Antibody variants against the regulator MtaR

The binder covered a helical surface of MtaR, a bacterial LysR-family regulator of methionine biosynthesis and transport. This surface mixed glutamates and arginines with glutamines and nonpolar side chains, drawn from a stretch near the N-terminus and another farther along the chain. Binding was never measured, so all structures and effects described here were computed predictions.

Target sequence: MTLQQLKYAIEVANRGSMNEAAKRLFISQPSLSNAMKDLEEELRITIFERTNKGISLSKEGAEFLAYARQVVEQAELLEARYLNAKPSPQHFSVSTQTMRSR

Starting antibody Fv: VH: EVQLVESGPALVKPTQTLTLTCSFSGFSLSDLDLRISWIRQPPGKALEWLALIASFIPPDYITYSSSLKTRLTISKDTSKSQVVLTMTNMDPVDTATYYCARVERDYVPSSSYLDLWGRGTLVTVSS VL: QPVLTQPPSASGTPGQRVTISCSGSSSNIGKRGASWYQQVPGTAPKLLIYGNDERPSGVPDRFSGSKSATSASLAISGLQSEDEADYYCAATEVSDIFGTVFGGGTKLTVL

Computed backbone of the complex, before any changes:
Amino acid sequence: MTLQQLKYAIEVANRGSMNEAAKRLFISQPSLSNAMKDLEEELRITIFERTNKGISLSKEGAEFLAYARQVVEQAELLEARYLNAKPSPQHFSVSTQTMRSR
Amino acid sequence: EVQLVESGPALVKPTQTLTLTCSFSGFSLSDLDLRISWIRQPPGKALEWLALIASFIPPDYITYSSSLKTRLTISKDTSKSQVVLTMTNMDPVDTATYYCARVERDYVPSSSYLDLWGRGTLVTVSS
Amino acid sequence: QPVLTQPPSASGTPGQRVTISCSGSSSNIGKRGASWYQQVPGTAPKLLIYGNDERPSGVPDRFSGSKSATSASLAISGLQSEDEADYYCAATEVSDIFGTVFGGGTKLTVL
Repeated sequence: MTLQQLKYAIEVANRGSMNEAAKRLFISQPSLSNAMKDLEEELRITIFERTNKGISLSKEGAEFLAYARQVVEQAELLEARYLNAKPSPQHFSVSTQTMRSR
Repeated sequence: EVQLVESGPALVKPTQTLTLTCSFSGFSLSDLDLRISWIRQPPGKALEWLALIASFIPPDYITYSSSLKTRLTISKDTSKSQVVLTMTNMDPVDTATYYCARVERDYVPSSSYLDLWGRGTLVTVSS
Repeated sequence: QPVLTQPPSASGTPGQRVTISCSGSSSNIGKRGASWYQQVPGTAPKLLIYGNDERPSGVPDRFSGSKSATSASLAISGLQSEDEADYYCAATEVSDIFGTVFGGGTKLTVL
């Protein structure tokens, strides 16, 4: 399981369309579809269900994506910490900002 | 139907502490997707972002406006479906309409936006 | 030094196209994009545009957004009298992914 797979799954969910998500991600629809199949196989769950209106989330998929968003967000916070940390804050508080950087 | 309603005192005296409550209902998502910001707007002036609390794999994520962070505290009580903002040492310049809003995320590009706003509550700070 | 800069006012006549600019930086708008909010006087702000160019349900397609490496733009085509409002751009704070910074707002007058 990779951060890239998580970002792909989130985008597919947000667009409700494999084709629209692939356009936003600048990759081919077959590559995105295969990456999603690989992720679902690895986790042994169905994340996406095809409907007559496009793609929707299964119940397991909605739960998985709630966690996936937090993993991606934590990775983004880690990056932001170091892109903005030089020089380090001199007046460090005992606030949740310290907890964010874990 | 998701709704946000702000509540708190309409009048506060200088130096007092303001406590505002954002009550929310109709969430179809788990607590992991709860993200609430506070924003204020002095009469005739621009929007100013104040604080955020987001549910997160422990601990919750909290951040404040850098200019006001020493005066602000945000917390949540998911059992009451409430988020609480406390602002210390109120001054007449803090007279504003205070809003709570739901924070949603987009991930390509990575961004945050305020998709649902409460109607706001006016707080006047006057002797 | 405001983080996001908007013109304080803009104007147009019914049926015209108006654009409102929002100048930021490569680290905020360039990297993380912008959102736009409409505030009719006496009401709460309402989301118009997110993710630079996405419209929520119920926002007419005459509202559109775009961005460059350091700035964002809101365009309103087919201007109507009901579009007279304040318009705010917003971006995500550089130091975190949830923090929001607003532009100073633009008062749009429909002549």

Numbering ran sequentially along each chain and followed no antibody scheme. Binder residues are marked heavy or light, and all others belong to the target. Each variant was made from the template, meaning the best design up to that point.

Variant 1. Heavy S55L together with light F98G made the modelled interaction weaker. In the template, heavy Ser55 in CDR-H2 had a backbone hydrogen bond with target Gln70, and light Phe98 in CDR-L3 rested against Glu73. The variant could not be placed reliably, so its contacts were unknown. Losing the ring or crowding in a leucine might each have contributed. The starting design remained the template.

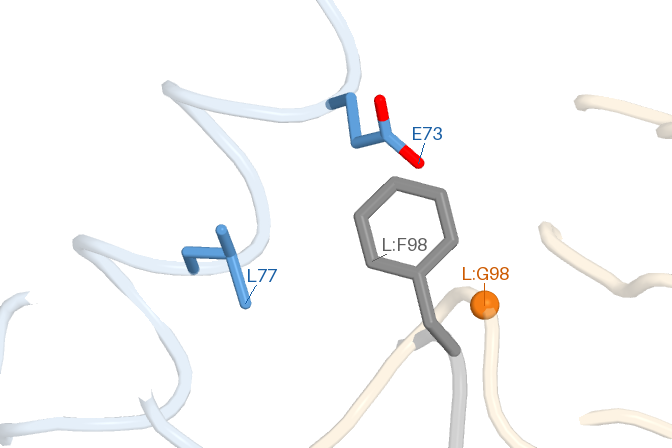
Light F98G is shown near target Glu73 and Leu77, with the old side chain in gray, the new one in orange and target residues in blue. Here and below, any dashes link polar atoms that lie close in one sampled model; only those that persist from model to model count as bonds in the text.

Variant 2. With heavy L32E and heavy R35S, both in CDR-H1, the modelled interaction became far weaker. Heavy Leu32 had lain against target Ala66, Tyr67 and Gln70, while heavy Arg35 formed a salt bridge with Glu73. No dependable pose emerged. Putting an acid in a packed position and removing a positive charge probably suited this glutamate-bearing helix poorly. Neither swap was kept.

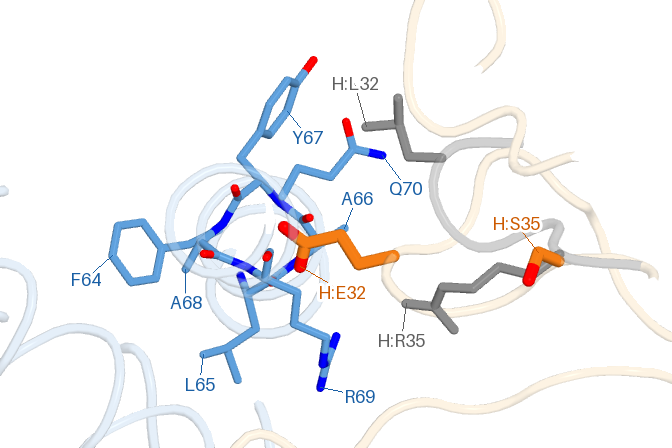
Heavy L32E and heavy R35S are laid onto the earlier design's pose, beside target residues including Ala66, Tyr67 and Gln70.

Variant 3. Pairing heavy F56V with light V94P weakened the modelled interaction. The ring of heavy Phe56 in CDR-H2 had spanned target Gln70, Glu73, Gln74 and Leu77, whereas light Val94 in CDR-L3 only grazed Asn84. The new pose was too uncertain to read. Valine could hardly have covered as much helix as phenylalanine, though the proline might also have distorted its loop. The template stood.

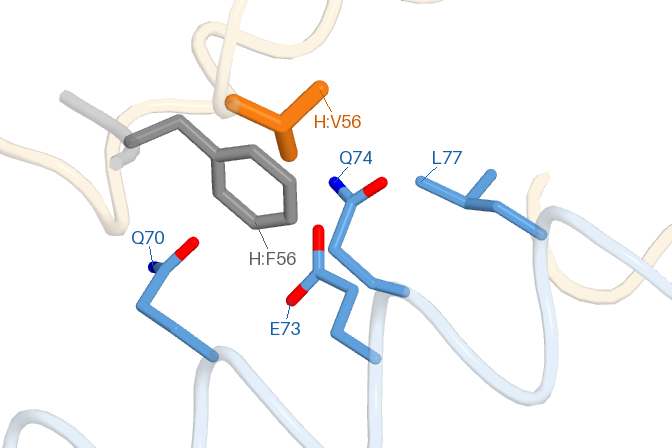
Heavy F56V is shown with target Gln70, Glu73, Gln74 and Leu77.

Variant 4. The single swap heavy D33N made the modelled interaction far stronger. In CDR-H1, the aspartate had only brushed target Ala66 and Arg69. The asparagine settled against both and hydrogen-bonded to the backbone of Ala66. The two side chains are similar in size, but the amide can donate a hydrogen bond to a backbone carbonyl, which probably explained the gain. As the pose shifted, heavy Arg105 packed against Glu73, heavy Asp106 moved clear of the like-charged Glu11, and heavy Ser55 lost its bond with Gln70. This variant became the template.

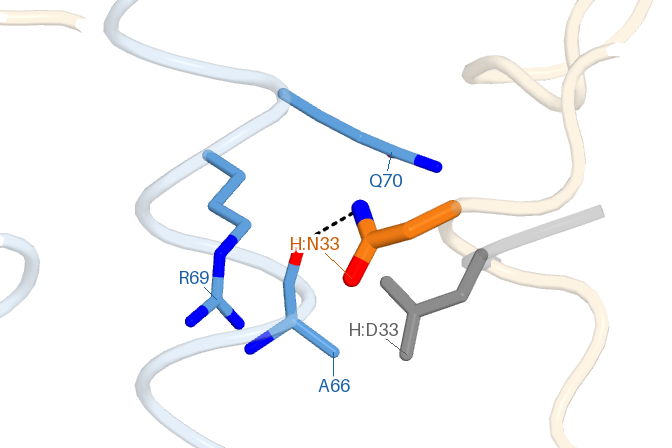
Heavy D33N is shown beside target Ala66, Arg69 and Gln70.

Variant 5. Heavy Y61H left the modelled interaction about the same. The pose moved, but histidine at this CDR-H2 position leaned on target Leu77 as tyrosine had. Either ring apparently served for that contact, and the template kept its tyrosine.

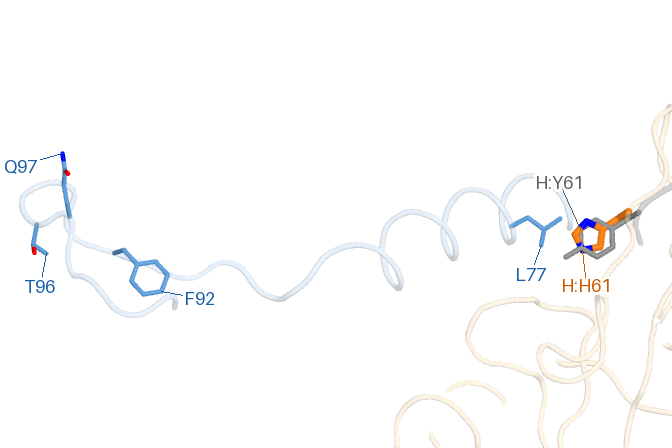
Heavy Y61H appears with target Leu77, Phe92, Thr96 and Gln97.

Variant 6. After heavy S55D, the modelled interaction was essentially unchanged. Serine and aspartate both made only glancing contact with target Gln70, so the added charge seemed to have little to act on. The swap was not carried forward.

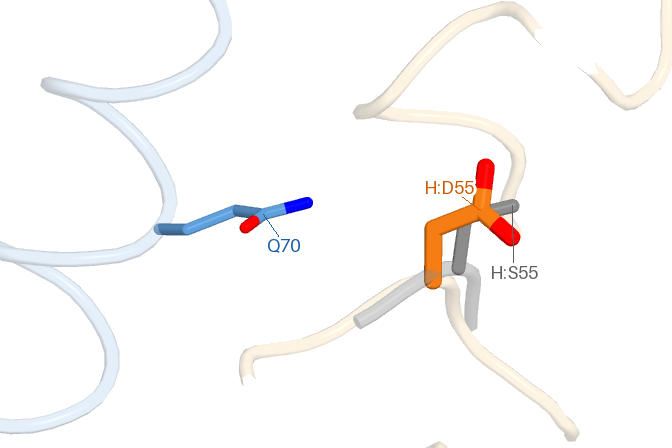
Heavy S55D is shown next to target Gln70.

Variant 7. Heavy P59N and light G99A together gave a stronger modelled interaction. Neither position, in CDR-H2 and CDR-L3 respectively, held a steady contact with the target before or after. Nearby, heavy Ile57 gained packing against Tyr67. An indirect effect on loop shape was plausible, but the contacts did not establish a cause or single out either swap. Both entered the template.

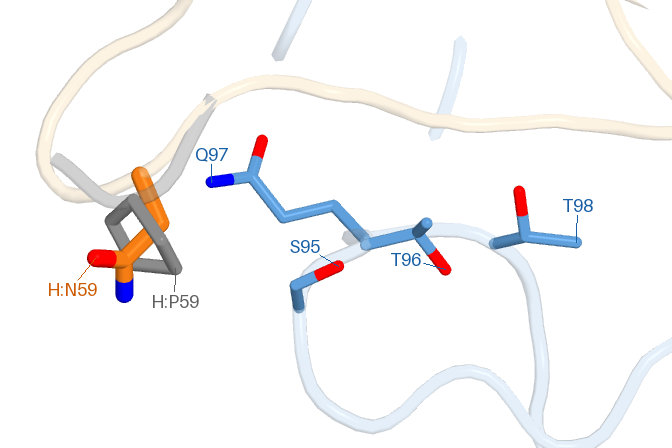
Heavy P59N is drawn with target Ser95, Thr96, Gln97 and Thr98.

Variant 8. Two CDR-H3 swaps, heavy Y107F and heavy S110L, left the modelled interaction roughly level. Heavy Phe107 still lay against target Ile10, Arg69, Val72 and Glu73 but lacked the tyrosine's hydrogen bond to Glu73. Heavy Leu110 gave up the serine's hydrogen bond to Glu76 and packed against both glutamates. In the shifted pose, light Arg32 replaced heavy Arg105 as the salt-bridge partner of Glu76. The two hydroxyls looked dispensable, although new contacts may have offset their loss. The template was retained.

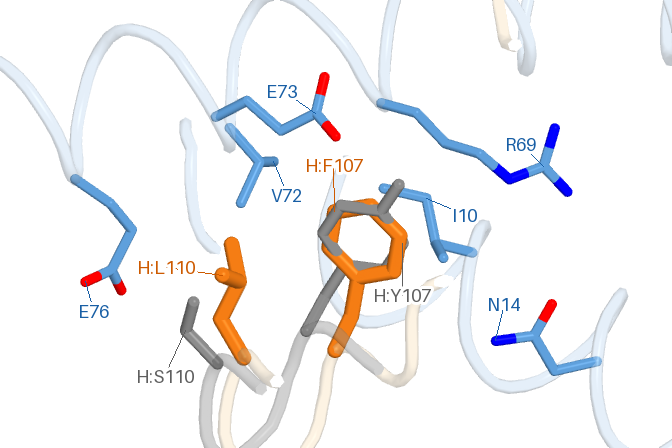
Heavy Y107F and heavy S110L are shown among target Ile10, Asn14, Arg69, Val72, Glu73 and Glu76.

Variant 9. When heavy R35T was combined with heavy S110G, the modelled interaction got weaker. The short, neutral heavy Thr35 made no steady contact where arginine had paired with target Glu73. Heavy Gly110 scarcely reached Glu76, which the serine had both packed against and hydrogen-bonded. Each swap thus took a partner from a target glutamate, and either could have caused the decline. Both were dropped.

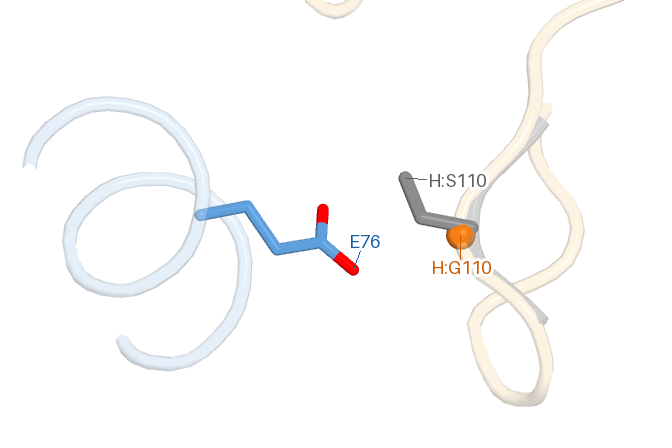
Heavy S110G is shown beside target Glu76.

Variant 10. Heavy I57P with light F98Y yielded a weaker modelled interaction. Heavy Ile57 in CDR-H2 had packed against target Tyr67 and Gln70 and made a backbone hydrogen bond to Gln70. Proline, which has no backbone NH, kept only a faint touch on Gln70. Light Tyr98 added a hydrogen bond to Glu73, but the pose moved and heavy Arg105 lost its salt bridge to that residue. The losses seemingly outweighed the new bond, and the template stayed as it was.

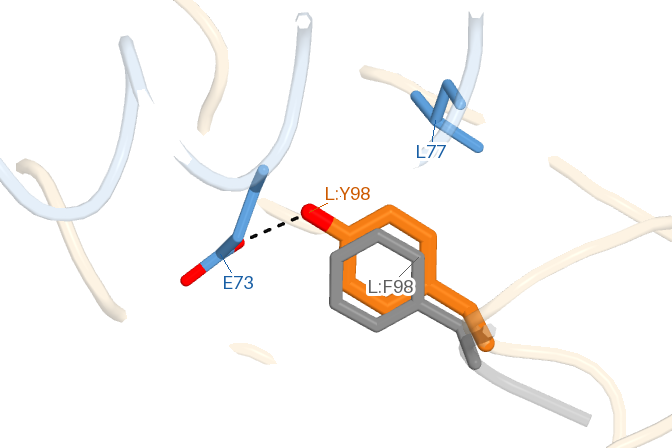
Light F98Y appears with target Glu73 and Leu77.

Variant 11. Heavy L32T plus light D53E weakened the modelled interaction. Heavy Thr32 preserved the contact with target Ala66 and the backbone hydrogen bond to Gln70, but no longer covered Tyr67. In CDR-L2, light Glu53 lost the aspartate's salt bridge to Arg24 despite carrying the same charge. Heavy Asp106 took up Arg24 in the altered pose, while also coming close to the acidic Glu11. The cost could have come from either swap, and neither was kept.

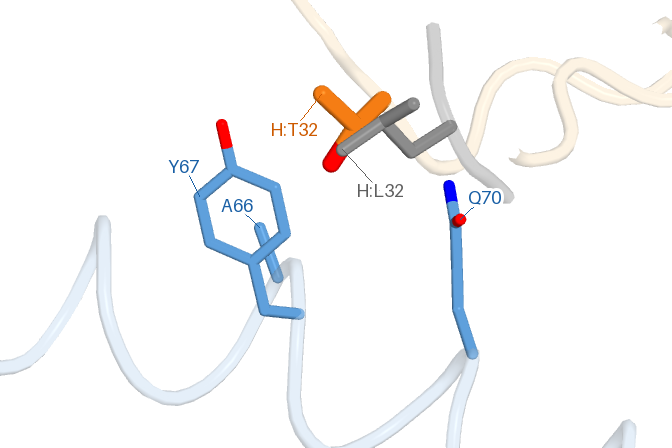
Heavy L32T is shown with target Ala66, Tyr67 and Gln70.

Variant 12. With heavy F56L and light F98H, the modelled interaction came out weaker. Heavy Leu56 still met target Glu73 and Gln74 but let go of Gln70 and Leu77. Light His98 exchanged packing against Glu73 and Leu77 for a hydrogen bond to Glu73. The pose shifted, and heavy Arg105 again parted from Glu73. As in variant 10, a polar ring here may have competed with that arginine, while reduced cover of Leu77 offered another explanation. The template kept both phenylalanines.

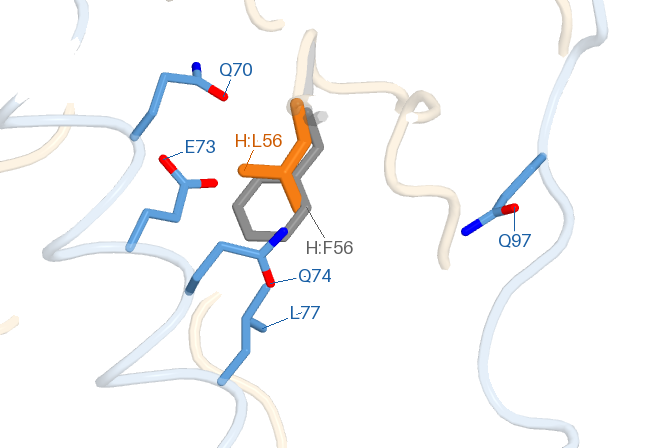
Heavy F56L is drawn with target Gln70, Glu73, Gln74, Leu77 and Gln97.

Variant 13. Heavy N33D made the modelled interaction much weaker. Restoring the starting aspartate removed the hydrogen bond to the backbone of target Ala66 and left only marginal contact with Ala66 and Arg69. This mirrored variant 4 and supported the need for a hydrogen-bond donor. The asparagine stayed.

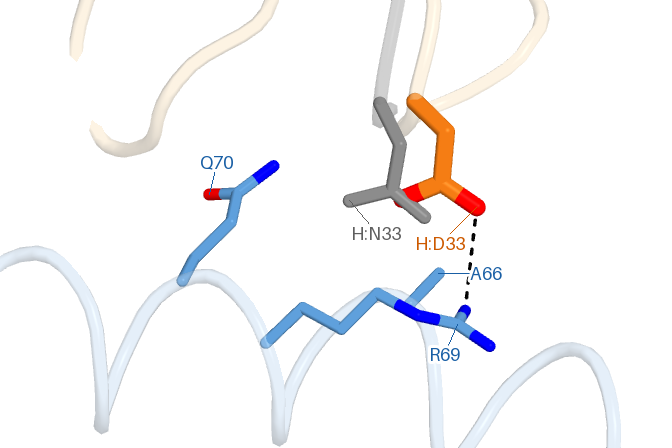
Heavy N33D is shown beside target Ala66, Arg69 and Gln70.

Variant 14. Combining heavy N33F with heavy I57G left the modelled interaction far weaker. Heavy Phe33 packed against target Ala66 and Arg69 but could not supply the hydrogen bond. Heavy Gly57 kept its backbone bond to Gln70 and lost the isoleucine's packing. As the pose moved, heavy Leu32 came away from Ala66 and Tyr67, and heavy Phe56 from Leu77. The disruption could not be assigned to one swap, and both were discarded.

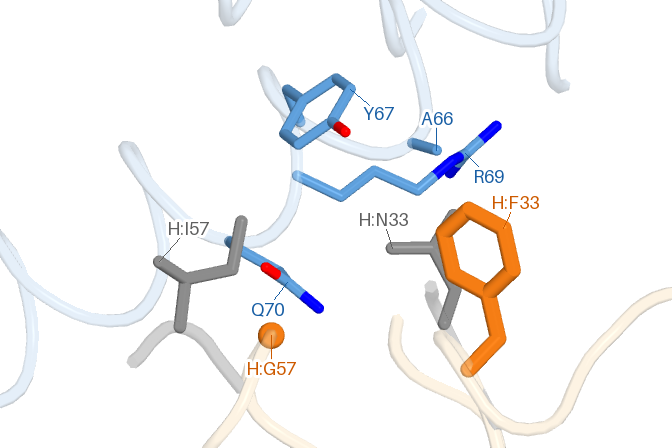
Heavy N33F and heavy I57G appear with target Ala66, Tyr67, Arg69 and Gln70.

Variant 15. With heavy N33I alone, the modelled interaction weakened sharply. Isoleucine touched target Ala66 but lost both the backbone hydrogen bond and the packing against Arg69. Since an uncharged residue also fared badly, the advantage of asparagine over aspartate probably lay in its amide and went beyond removing a charge. The template was unchanged.

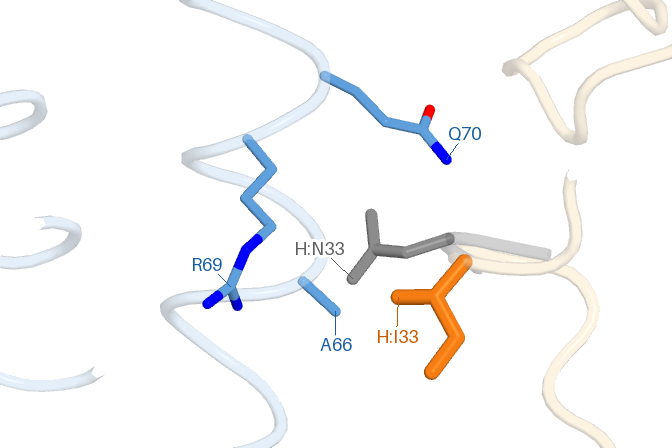
Heavy N33I is shown near target Ala66, Arg69 and Gln70.

Variant 16. The adjacent CDR-H3 swaps heavy P109L and heavy S110P strengthened the modelled interaction. Heavy Leu109 just reached target Arg24, where the proline had made no steady contact. Heavy Pro110 stayed against Glu76 without the serine's hydrogen bond. The pose shifted so that heavy Asp106 formed a salt bridge with Arg24, and heavy Val108 left Lys7 for Glu11 and Arg24. Some packing was lost, by heavy Phe56 at Gln70 and heavy Arg105 at Glu73. Moving the proline along by one residue may have reshaped the loop favorably, though neither swap was tested alone. Both joined the template.

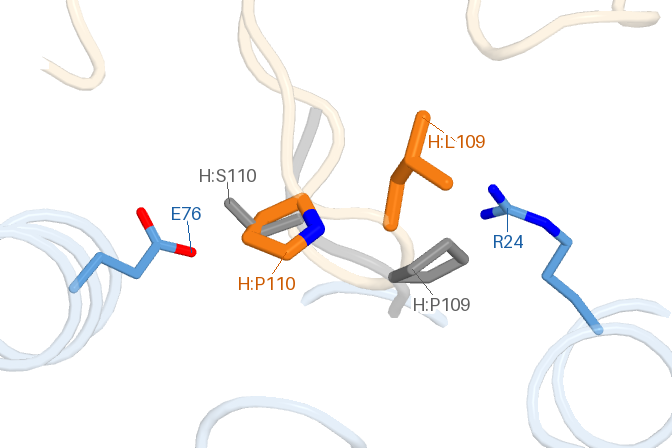
Heavy S110P and heavy P109L are shown with target Arg24 and Glu76.

Variant 17. Heavy Y107D produced a far weaker modelled interaction. The tyrosine had lain across target Ile10, Arg69, Val72 and Glu73 and hydrogen-bonded to Glu73. Aspartate kept only the packing against Val72 and placed a negative charge near Glu73 and Glu76. Lost ring contact and charge repulsion probably acted together, and the swap was rejected.

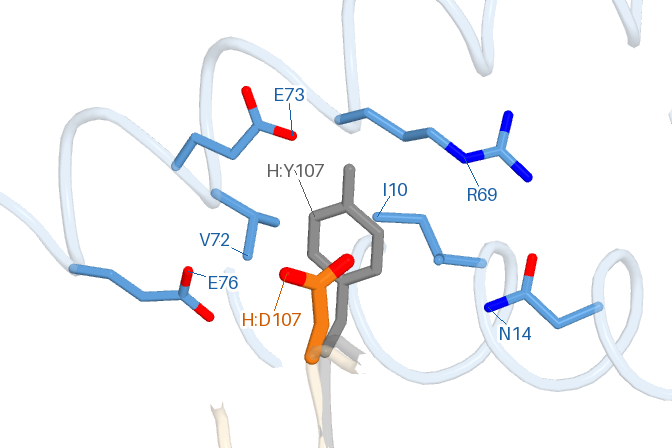
Heavy Y107D is shown among target Ile10, Asn14, Arg69, Val72, Glu73 and Glu76.

The best design overall was variant 16, which carried heavy D33N, P59N, P109L and S110P, along with light G99A. Its modelled interaction was far stronger than that of the starting design, and its interface was predicted with confidence.

Final sequence: VH: EVQLVESGPALVKPTQTLTLTCSFSGFSLSDLNLRISWIRQPPGKALEWLALIASFIPNDYITYSSSLKTRLTISKDTSKSQVVLTMTNMDPVDTATYYCARVERDYVLPSSYLDLWGRGTLVTVSS VL: QPVLTQPPSASGTPGQRVTISCSGSSSNIGKRGASWYQQVPGTAPKLLIYGNDERPSGVPDRFSGSKSATSASLAISGLQSEDEADYYCAATEVSDIFATVFGGGTKLTVL

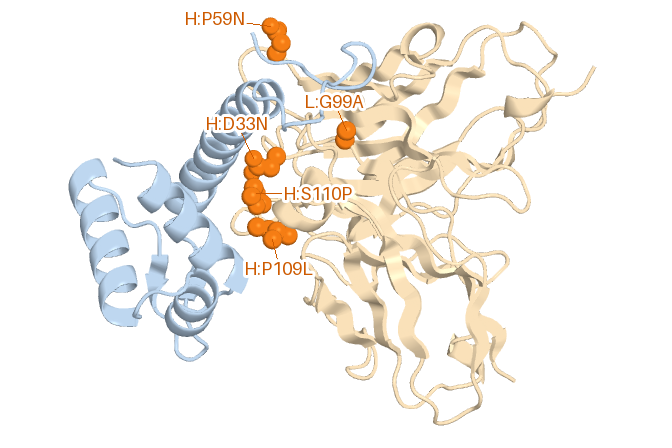
The whole final complex is shown with the target in pale blue, the binder in pale orange and the side chains that differ from the start as orange spheres.

Against this target, the predictions most clearly favored asparagine at heavy 33, bonded to the backbone of Ala66, and an aromatic ring at heavy 107, reaching from Ile10 to the helix around Val72. Paired swaps suggested, less firmly, a preference for large nonpolar side chains along that helix: heavy Leu32 and heavy Ile57 at Tyr67, heavy Phe56 at Gln74 and Leu77, and light Phe98 at Glu73. Heavy 110 accepted serine, leucine or proline, all of which packed against Glu76. The favored design also matched charges, with heavy Arg35 and heavy Arg105 facing Glu73 and Glu76, light Glu54 facing Arg15 and Arg24, and heavy Asp106 sharing Arg24. The predictions disfavored acidic or nonpolar replacements at heavy 33, an acid at heavy 107, and variants that trimmed the large packing residues, even when a new hydrogen bond to Glu73 came with them.